The target was the ribonuclease VapC from Spirochaetota: MTVNLPDVNVLIALSWCNHIHHTRARRWFADHKNESFATCPITESGFVRLSMNPNVVGEAVTFENALSALKIYMGLPNHRFWPADGDYISVVKDLPVVGYRQTTGAYLLGLAIKNRGRLVTFDRKIEELTHGRKDLKQHIFLIGAEQV

The starting design was a 65-residue minibinder: MFFHYIIAIAKAGEEEGNIKAGGEAFWRLLEYYNKIDEDDESSRESIKKLFEELIEEIKRRRRRR

Folding the sequences together gives this model.
Amino acid sequence: MTVNLPDVNVLIALSWCNHIHHTRARRWFADHKNESFATCPITESGFVRLSMNPNVVGEAVTFENALSALKIYMGLPNHRFWPADGDYISVVKDLPVVGYRQTTGAYLLGLAIKNRGRLVTFDRKIEELTHGRKDLKQHIFLIGAEQV
Amino acid sequence: MFFHYIIAIAKAGEEEGNIKAGGEAFWRLLEYYNKIDEDDESSRESIKKLFEELIEEIKRRRRRR
Repeated sequence: MTVNLPDVNVLIALSWCNHIHHTRARRWFADHKNESFATCPITESGFVRLSMNPNVVGEAVTFENALSALKIYMGLPNHRFWPADGDYISVVKDLPVVGYRQTTGAYLLGLAIKNRGRLVTFDRKIEELTHGRKDLKQHIFLIGAEQV
Repeated sequence: MFFHYIIAIAKAGEEEGNIKAGGEAFWRLLEYYNKIDEDDESSRESIKKLFEELIEEIKRRRRRR
């Protein structure tokens, strides 16, 4: 079974109805209910951090409340925890990173590859990481990659 | 509103020692949101009613402990 690793922005979009991609995230998550999804310490801490940022979510959110929201996802029956137990250099070693905007995405992609899963994202620039390589593209799922 | 409903469900599940019931409530709420037009007032009212029922269900199940 493919295991999906939603990036931080996908988790934020799913959780916050004022996010521009909220509806897409809700539909994606429900459509893939029969697949497992993972969180790792990077996506977990990123979710908490952005949830507490009033410029991101539009209101003040306490650390306790952000943890409560995260606990819902981590308690779902299709949730898996992926330890981020590879050092950065080892995980990104063979990935063709060019821009500084790709550095966190590269680690998450590398983690998804190690776990035979997919990094799930809204960001088309993640496809730039692959430079057309099929062995990398199979590990990316781009939400909303149709028409526009 | 969705986030606030998620937080309330999570807290109810934790307080009642029933994280599984919280996850089930989350899925029911999520799937209902996907079926409705969020801009419609009757849909917003039905979401509130569903949320209240979900919270009550979580609290009722704790008595079985």

The binder laid two helices against the target. Helix 1 ran from the target's Ser15 and Trp16 along its Asn65–Ile72 stretch, while helix 2 covered its Phe29, Ala30 and Leu76, beside the basic Arg26, Arg27 and Lys33. All structures and binding outcomes here were computed, and none was tested experimentally. Each variant carried substitutions in the best binder so far, called the template, which changed only when a variant surpassed it.

The first variant combined Lys11→Arg and Trp27→Asn. Lys11 had hydrogen-bonded to target Asn65, and Trp27 had covered target Phe29, Ala30, Lys33 and Leu76. After these substitutions, predicted affinity fell far below the template's. No reliable complex emerged, perhaps because a small polar amide could not replace the indole on a largely hydrophobic patch.

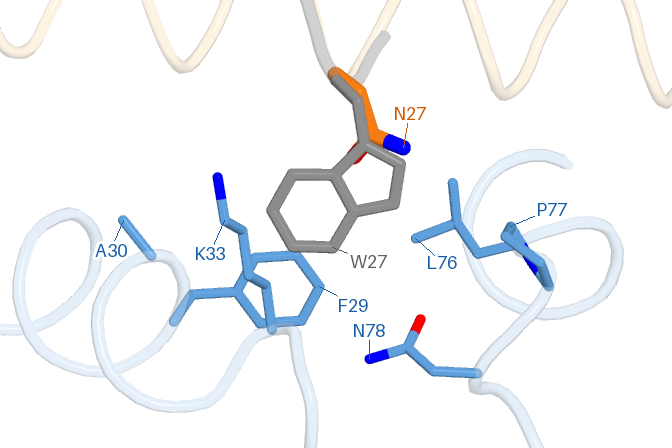
Trp27→Asn near target Phe29, Ala30, Lys33 and Leu76, with the old side chain gray, the new one orange and target residues blue. Throughout, dashed lines are the polar contacts of just the one model drawn; the description keeps to bonds found in a majority of the models.

Phe3→Tyr, Lys11→Tyr and Glu14→Gln all altered helix 1. Phe3 had nestled among target Ser15, Trp16, Val61 and Ala69, Lys11 had bonded to target Asn65, and Glu14 had paired with target Lys71. The predicted outcome was a loss. Both tyrosines preserved their predecessors' contacts, but neutral Gln14 only grazed Lys71, making the missing salt bridge a likely cause.

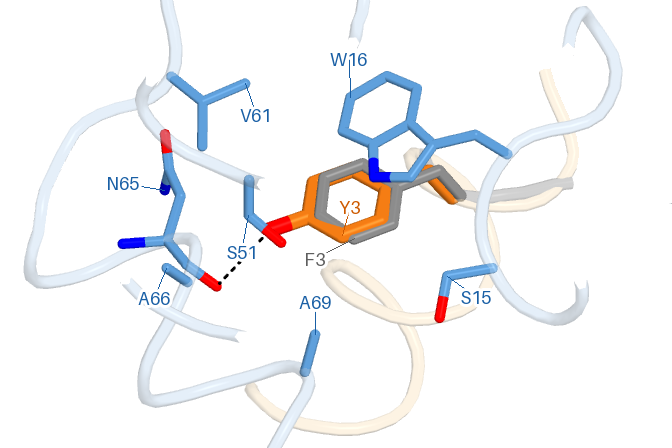
Phe3→Tyr beside target Ser15, Trp16, Val61 and Ala69.

In the template, Met1 brushed target Cys17, Ala10 rested on target Ser68 and Ile72, and Tyr33 lay against target Arg26. When Met1→Asn, Ala10→Ser and Tyr33→Met were introduced, modelled binding improved, and this variant became the template. Asn1 met target Trp16, Met33 stayed against Arg26, and Ser10 added a hydrogen bond to the backbone of Ser68. A hydroxyl small enough for this close approach may have helped, although it was not tested alone.

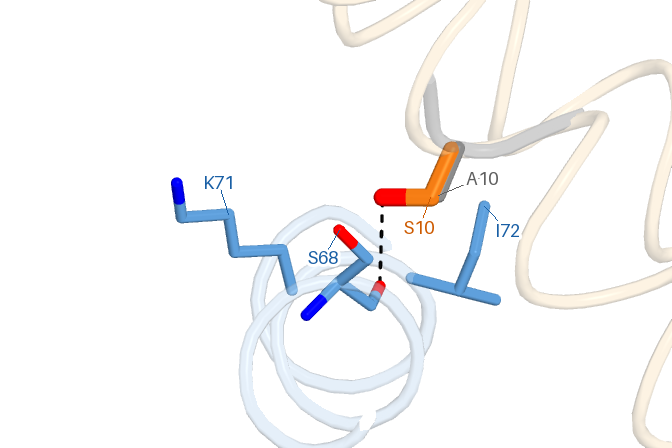
Ala10→Ser beside target Ser68, Lys71 and Ile72.

Ile7→Leu and Glu31→Ile replaced a residue touching target Asn65 and one salt-bridged to target Lys33. With this pair, the predicted interaction was severely undermined. Leu7 still reached Asn65, and Ile31 touched target Ala30 and Lys33 but could offer no complementary charge. Binder Phe26 also slipped off target Phe29, so altered packing may have compounded the lost bridge.

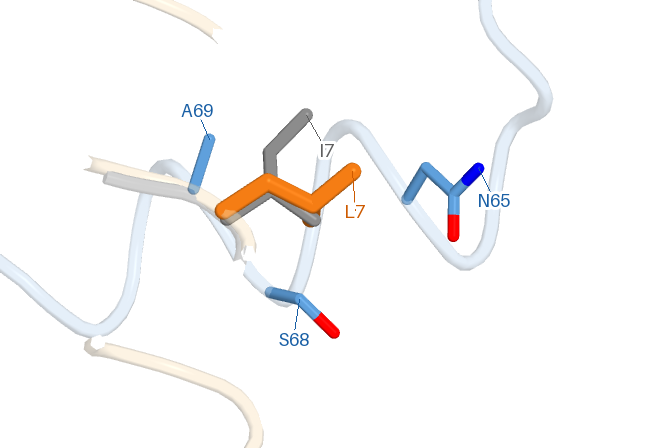
Ile7→Leu near target Asn65, Ser68 and Ala69.

Ile7→Val shortened the same neighbor of target Asn65, while Glu41→Pro changed a helix 3 residue with no steady target contact. The model suggested that this variant bound better, and it became the template. Val7 kept its contact and Pro41 made none. Elsewhere, binder Lys11 gained a salt bridge to target Glu64, and Glu38 replaced Asp37 as the binder's partner for target Arg26. The contacts did not reveal which substitution was responsible.

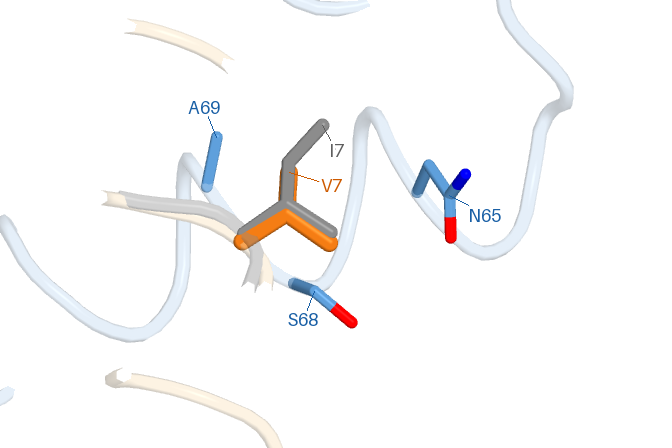
Ile7→Val near target Asn65, Ser68 and Ala69.

Ile6→Leu and Met33→Leu were conservative exchanges. Ile6 had touched target Ser15, Ala69 and Ile72, and Met33 had lain along target Arg26. After both, the binder showed a loss in predicted affinity. Leu33 reproduced methionine's contacts, whereas Leu6 left Ala69 and Ile72 for target Tyr73, suggesting that side-chain shape mattered at position 6 as well as hydrophobicity.

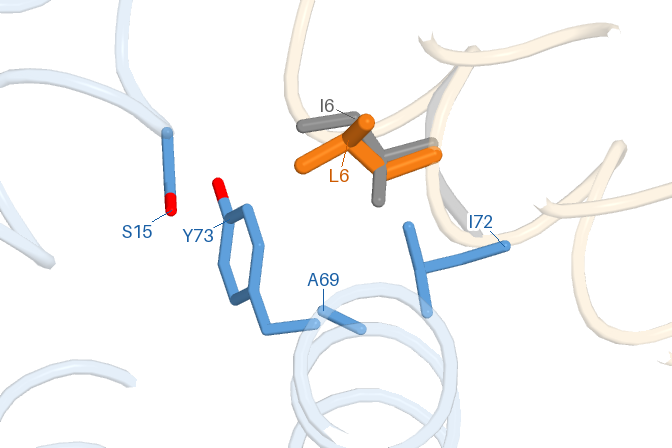
Ile6→Leu among target Ser15, Ala69, Ile72 and Tyr73.

Asn1→Arg changed a terminus that skimmed target Trp16 and Glu59, and Leu30→Phe enlarged a residue seated on target Arg26 and Ala30. The computed outcome was a large loss. Arg1 found no steady partner. Phe30 reached further, to target Leu14 and Phe29, but its binder neighbors Trp27, Met33 and Asn34 each gave up contact, as though the ring had wedged helix 2 out of place.

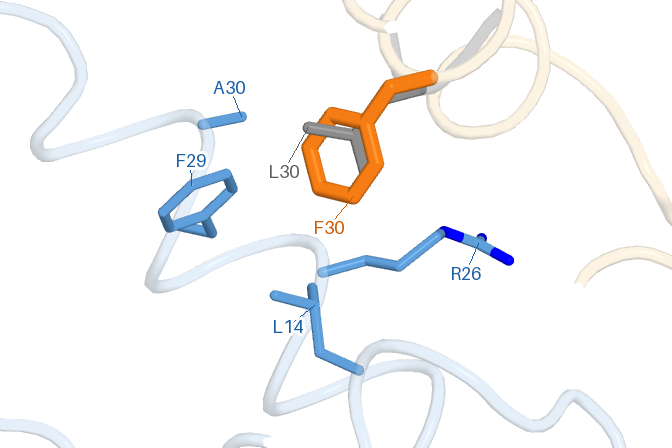
Leu30→Phe among target Leu14, Arg26, Phe29 and Ala30.

Ser10 was bonded to the backbone of target Ser68, while Gly23 only just reached target Leu76. When Ser10→Gly and Gly23→Leu were introduced, predicted binding declined. Leu23 engaged target Ile72, Gly75 and Leu76, but Gly10 lost the hydrogen bond and most of its packing. That loss, with glycine's tendency to loosen helices, may have outweighed the new contacts.

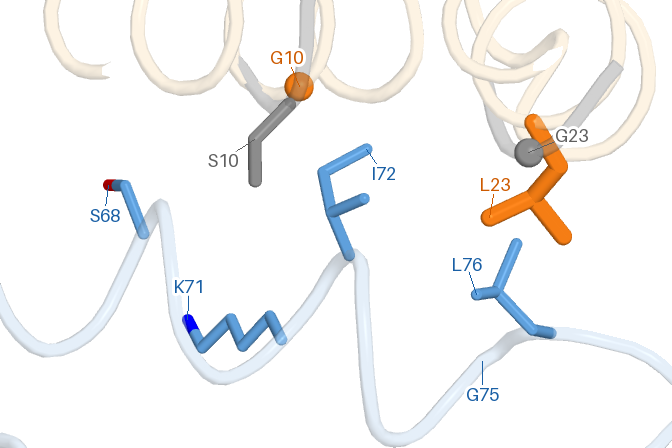
Gly23→Leu and Ser10→Gly near target Ser68, Ile72, Gly75 and Leu76.

Gly23→Leu appeared again with Phe3→Met, Phe26→Tyr and Glu31→Met. Phe3 had adjoined target Trp16, Phe26 had sat among target Phe29, Ile72, Tyr73 and Leu76, and Glu31 had paired with target Lys33. Together, the substitutions badly undermined the modelled interaction, leaving no dependable placement. Losing a ring, losing a charge and putting a hydroxyl into a hydrophobic pocket were all possible causes.

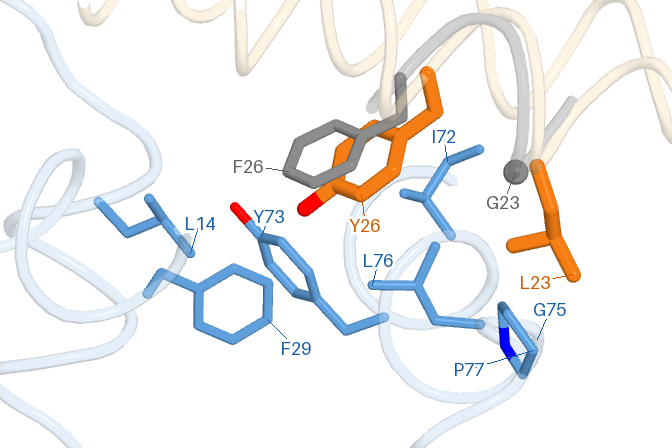
Phe26→Tyr and Gly23→Leu, overlaid on the template's pose, near target Phe29, Ile72, Tyr73 and Leu76.

Phe3→Leu was next paired with Asn34→Glu. Besides its ring contacts, Phe3 had shared a backbone hydrogen bond with target Ser15, and Asn34 had hydrogen-bonded to both the backbone and side chain of target Arg26. By the prediction, this variant bound much worse. Leu3 kept the backbone bond but no longer packed against Ser15 or target Ala69. Glu34 traded asparagine's bonds for salt bridges to target Arg26 and Arg27, which evidently did not rescue the pair.

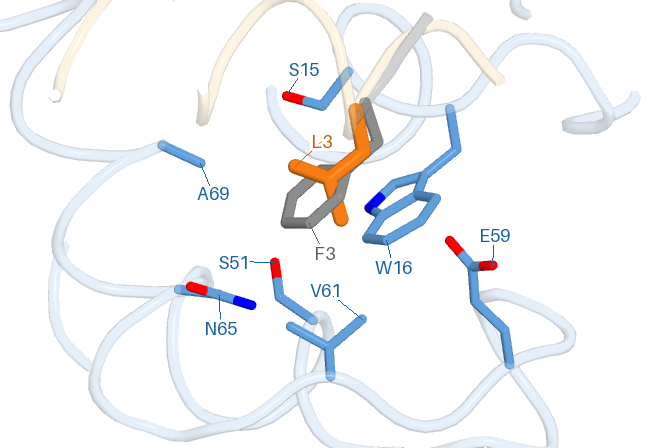
Phe3→Leu beside target Ser15, Trp16, Val61 and Ala69.

Glu14→Asp shortened the partner of target Lys71, and Leu30→Asp put a charge where leucine had covered target Arg26 and Ala30. After these substitutions, computed affinity dropped steeply, and the binder could not be placed with confidence. Despite the nearby arginine, a carboxylate was probably ill suited to leucine's largely nonpolar surroundings.

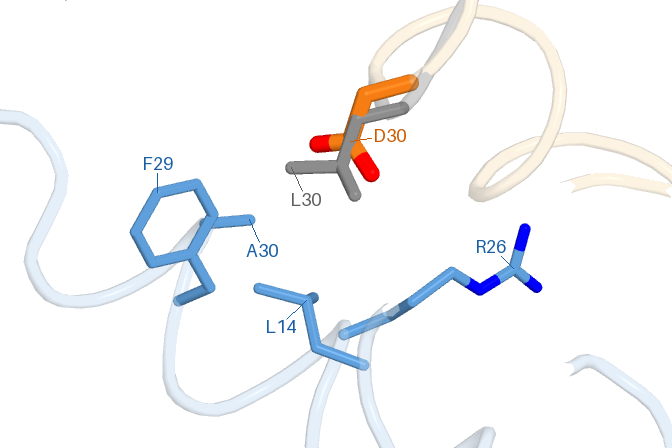
Leu30→Asp among target Leu14, Arg26, Phe29 and Ala30.

Ile6→Val trimmed the residue spanning target Ser15, Ala69 and Ile72, while Asn34→Met replaced the amide bonded to target Arg26. The predicted outcome was a heavy loss. Val6 fell short of Ser15, and Met34 touched target Arg26, Arg27 and Ala30 without hydrogen bonding. Either deficit could have contributed.

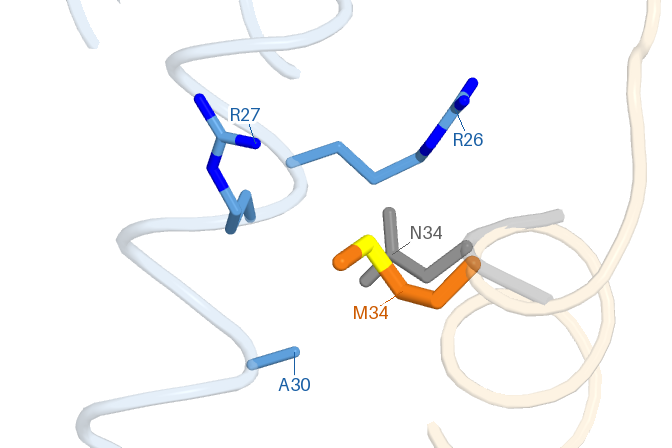
Asn34→Met beside target Arg26, Arg27 and Ala30.

Another variant combined Phe3→Lys, Ile6→Tyr, Ile9→Val and Met33→Phe. Phe3 and Ile6 had shared target Ser15 and Ala69, Ile9 had grazed target Ile72, and Met33 had flanked target Arg26. When these were introduced, modelled binding declined sharply and no credible complex formed. A charge in phenylalanine's niche and extra bulk at position 6 seemed the likeliest liabilities.

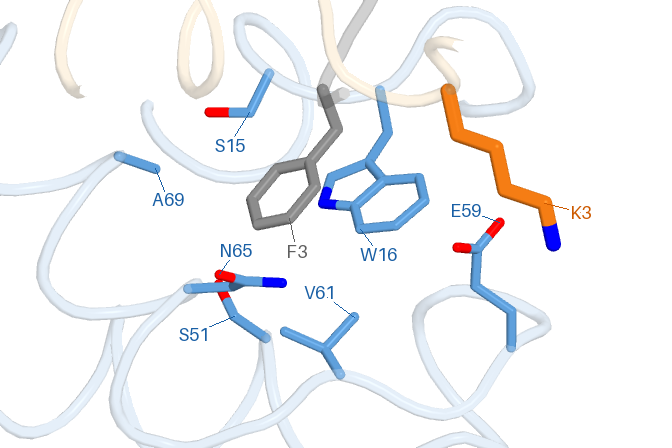
Phe3→Lys, overlaid on the template's pose, beside target Ser15, Trp16 and Val61.

Phe2→Met, Ser10→Pro and Leu30→Ala affected both contacting helices. Phe2 had touched target Ser15, Cys17 and His22, Ser10 had bonded to target Ser68, and Leu30 had covered target Arg26 and Ala30. The predicted interaction was greatly weakened, and the binder's position became uncertain. Proline, lacking a backbone NH, may have disrupted helix 1, while the other substitutions removed hydrophobic surface.

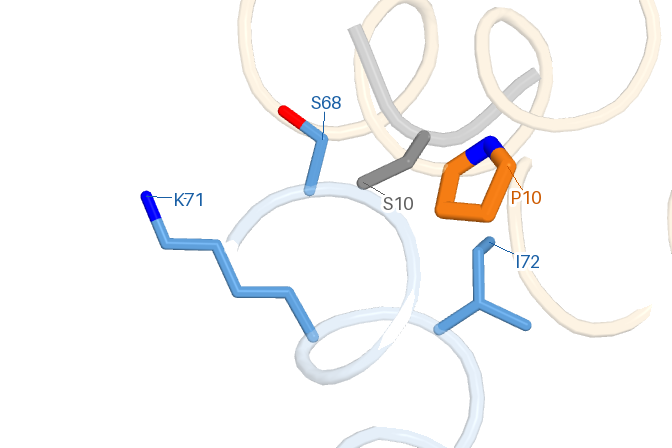
Ser10→Pro, overlaid on the template's pose, near target Ser68, Lys71 and Ile72.

Asn1→Gln lengthened the residue that skimmed target Trp16 and Glu59, and Glu31→Asp shortened the partner of target Lys33. The model suggested that this variant bound about as well as the template, which was retained. Gln1 remained peripheral and Asp31 kept the salt bridge, so either acid apparently served at position 31.

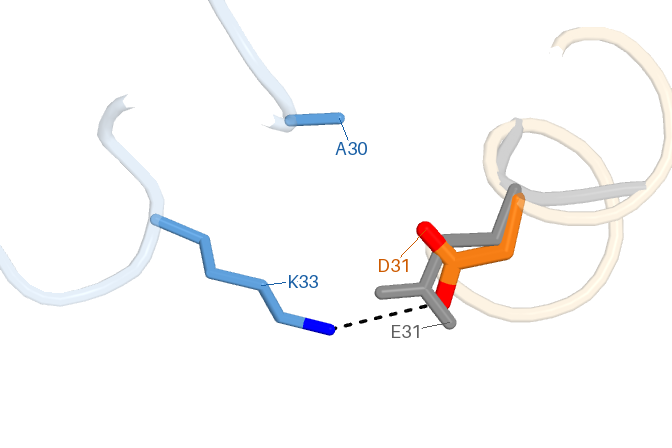
Glu31→Asp beside target Ala30 and Lys33.

Glu14→Tyr and Glu31→Ser replaced the acids facing target Lys71 and Lys33. They came with Phe26→His, in the pocket by target Phe29, and Met33→Phe, next to target Arg26. After all four, predicted affinity was far lower, with no trustworthy binding mode. Removing both charges while making the pocket residue more polar probably cost too much.

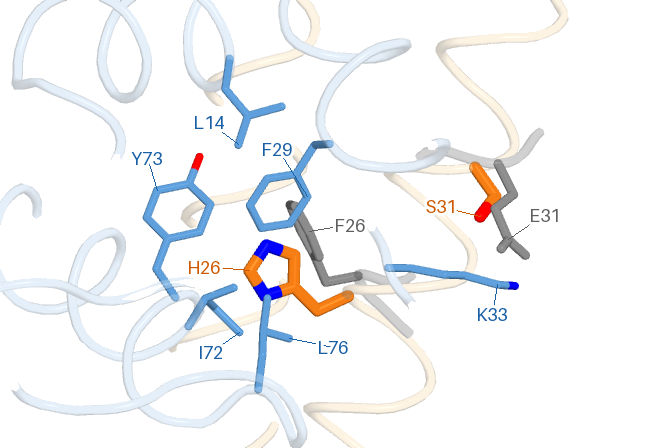
Phe26→His and Glu31→Ser, overlaid on the template's pose, near target Phe29, Lys33 and Tyr73.

Lys11→Asn and Asn34→Arg altered two polar contacts, those of Lys11 with target Glu64 and Asn65 and of Asn34 with target Arg26. The computed outcome was a major loss. The shorter Asn11 bonded only to target Ser68. Arg34 formed a salt bridge with target Asp31 but abandoned target Arg26 and Arg27, possibly repelled by their like charge.

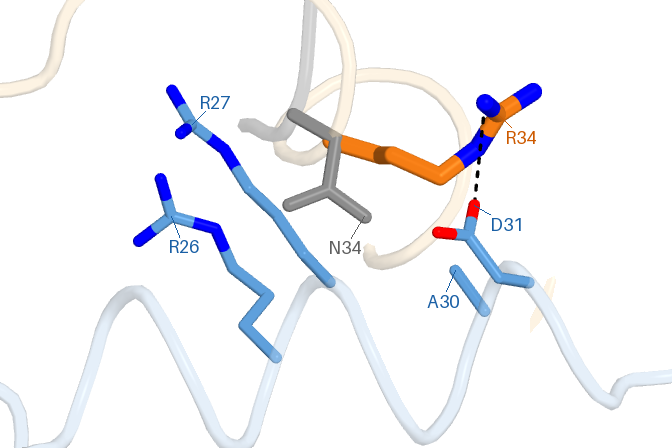
Asn34→Arg near target Arg26, Arg27, Ala30 and Asp31.

Phe2→Ala and Phe3→Asp removed the rings around target Ser15. They accompanied Glu14→Asp, opposite target Lys71, and Phe26→Tyr, in the pocket by target Phe29. When these were introduced, predicted binding deteriorated greatly, and the model settled on no convincing arrangement. Stripping the aromatic end of helix 1 could have sufficed, so the cost of Tyr26 remained unresolved.

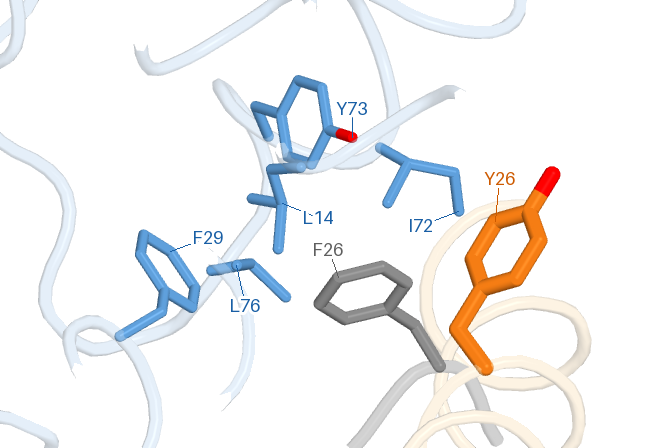
Phe26→Tyr, overlaid on the template's pose, among target Phe29, Ile72, Tyr73 and Leu76.

Glu16→Ala, Gly23→Ala, Glu31→Asp and Glu45→Lys were made together. Glu16 and Glu45 had no steady target contact, Gly23 had grazed target Leu76, and Glu31 had paired with target Lys33. The predicted interaction was reinforced, and this variant became the template. Ala23 settled against Leu76 and Asp31 kept the bridge, while Ala16 and Lys45 stayed clear of the interface. The added methyl may have filled a gap and steadied helix 2, although its effect was not isolated.

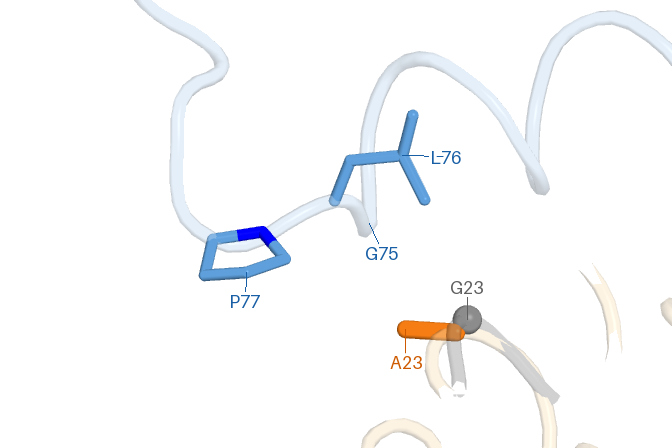
Gly23→Ala beside target Gly75, Leu76 and Pro77.

This last template was the best design overall, predicted to bind far better than the starting design through a confidently modelled interface: NFFHYIVAISKAGEEAGNIKAGAEAFWRLLDYMNKIDEDDPSSRKSIKKLFEELIEEIKRRRRRR

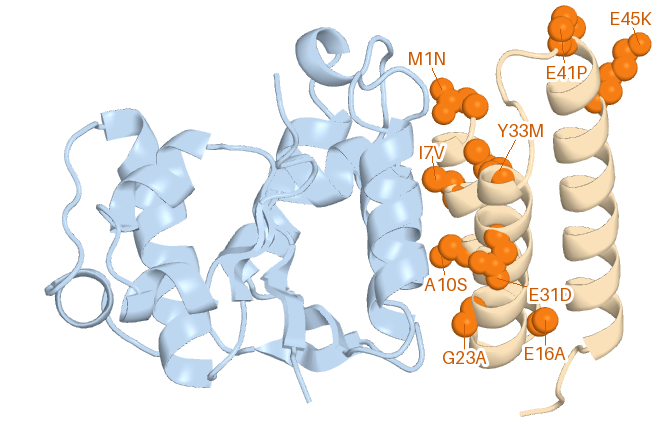
The final complex, with the target pale blue, the binder pale orange and side chains that differ from the start as orange spheres.

Because substitutions always came in groups, the preferences at single positions remained inferences. The predictions favored a hydrophobic core on the binder: Phe2 and Phe3 around target Ser15, Ile6 against target Ala69 and Ile72, and Phe26, Trp27 and Leu30 over the target surface around Phe29, Ala30 and Leu76. Small residues suited the close approaches, with valine at 7, serine at 10 to bond to the backbone of target Ser68, and alanine at 23.

Around that core, the predictions favored Lys11 toward target Asn65, Glu14 toward target Lys71, either acid at 31 toward target Lys33, and the amide of Asn34 toward target Arg26. They argued against charged or small residues in the core, extra bulk at 6 or 30, glycine or proline at 10, and giving up established polar bonds merely to touch more of the target.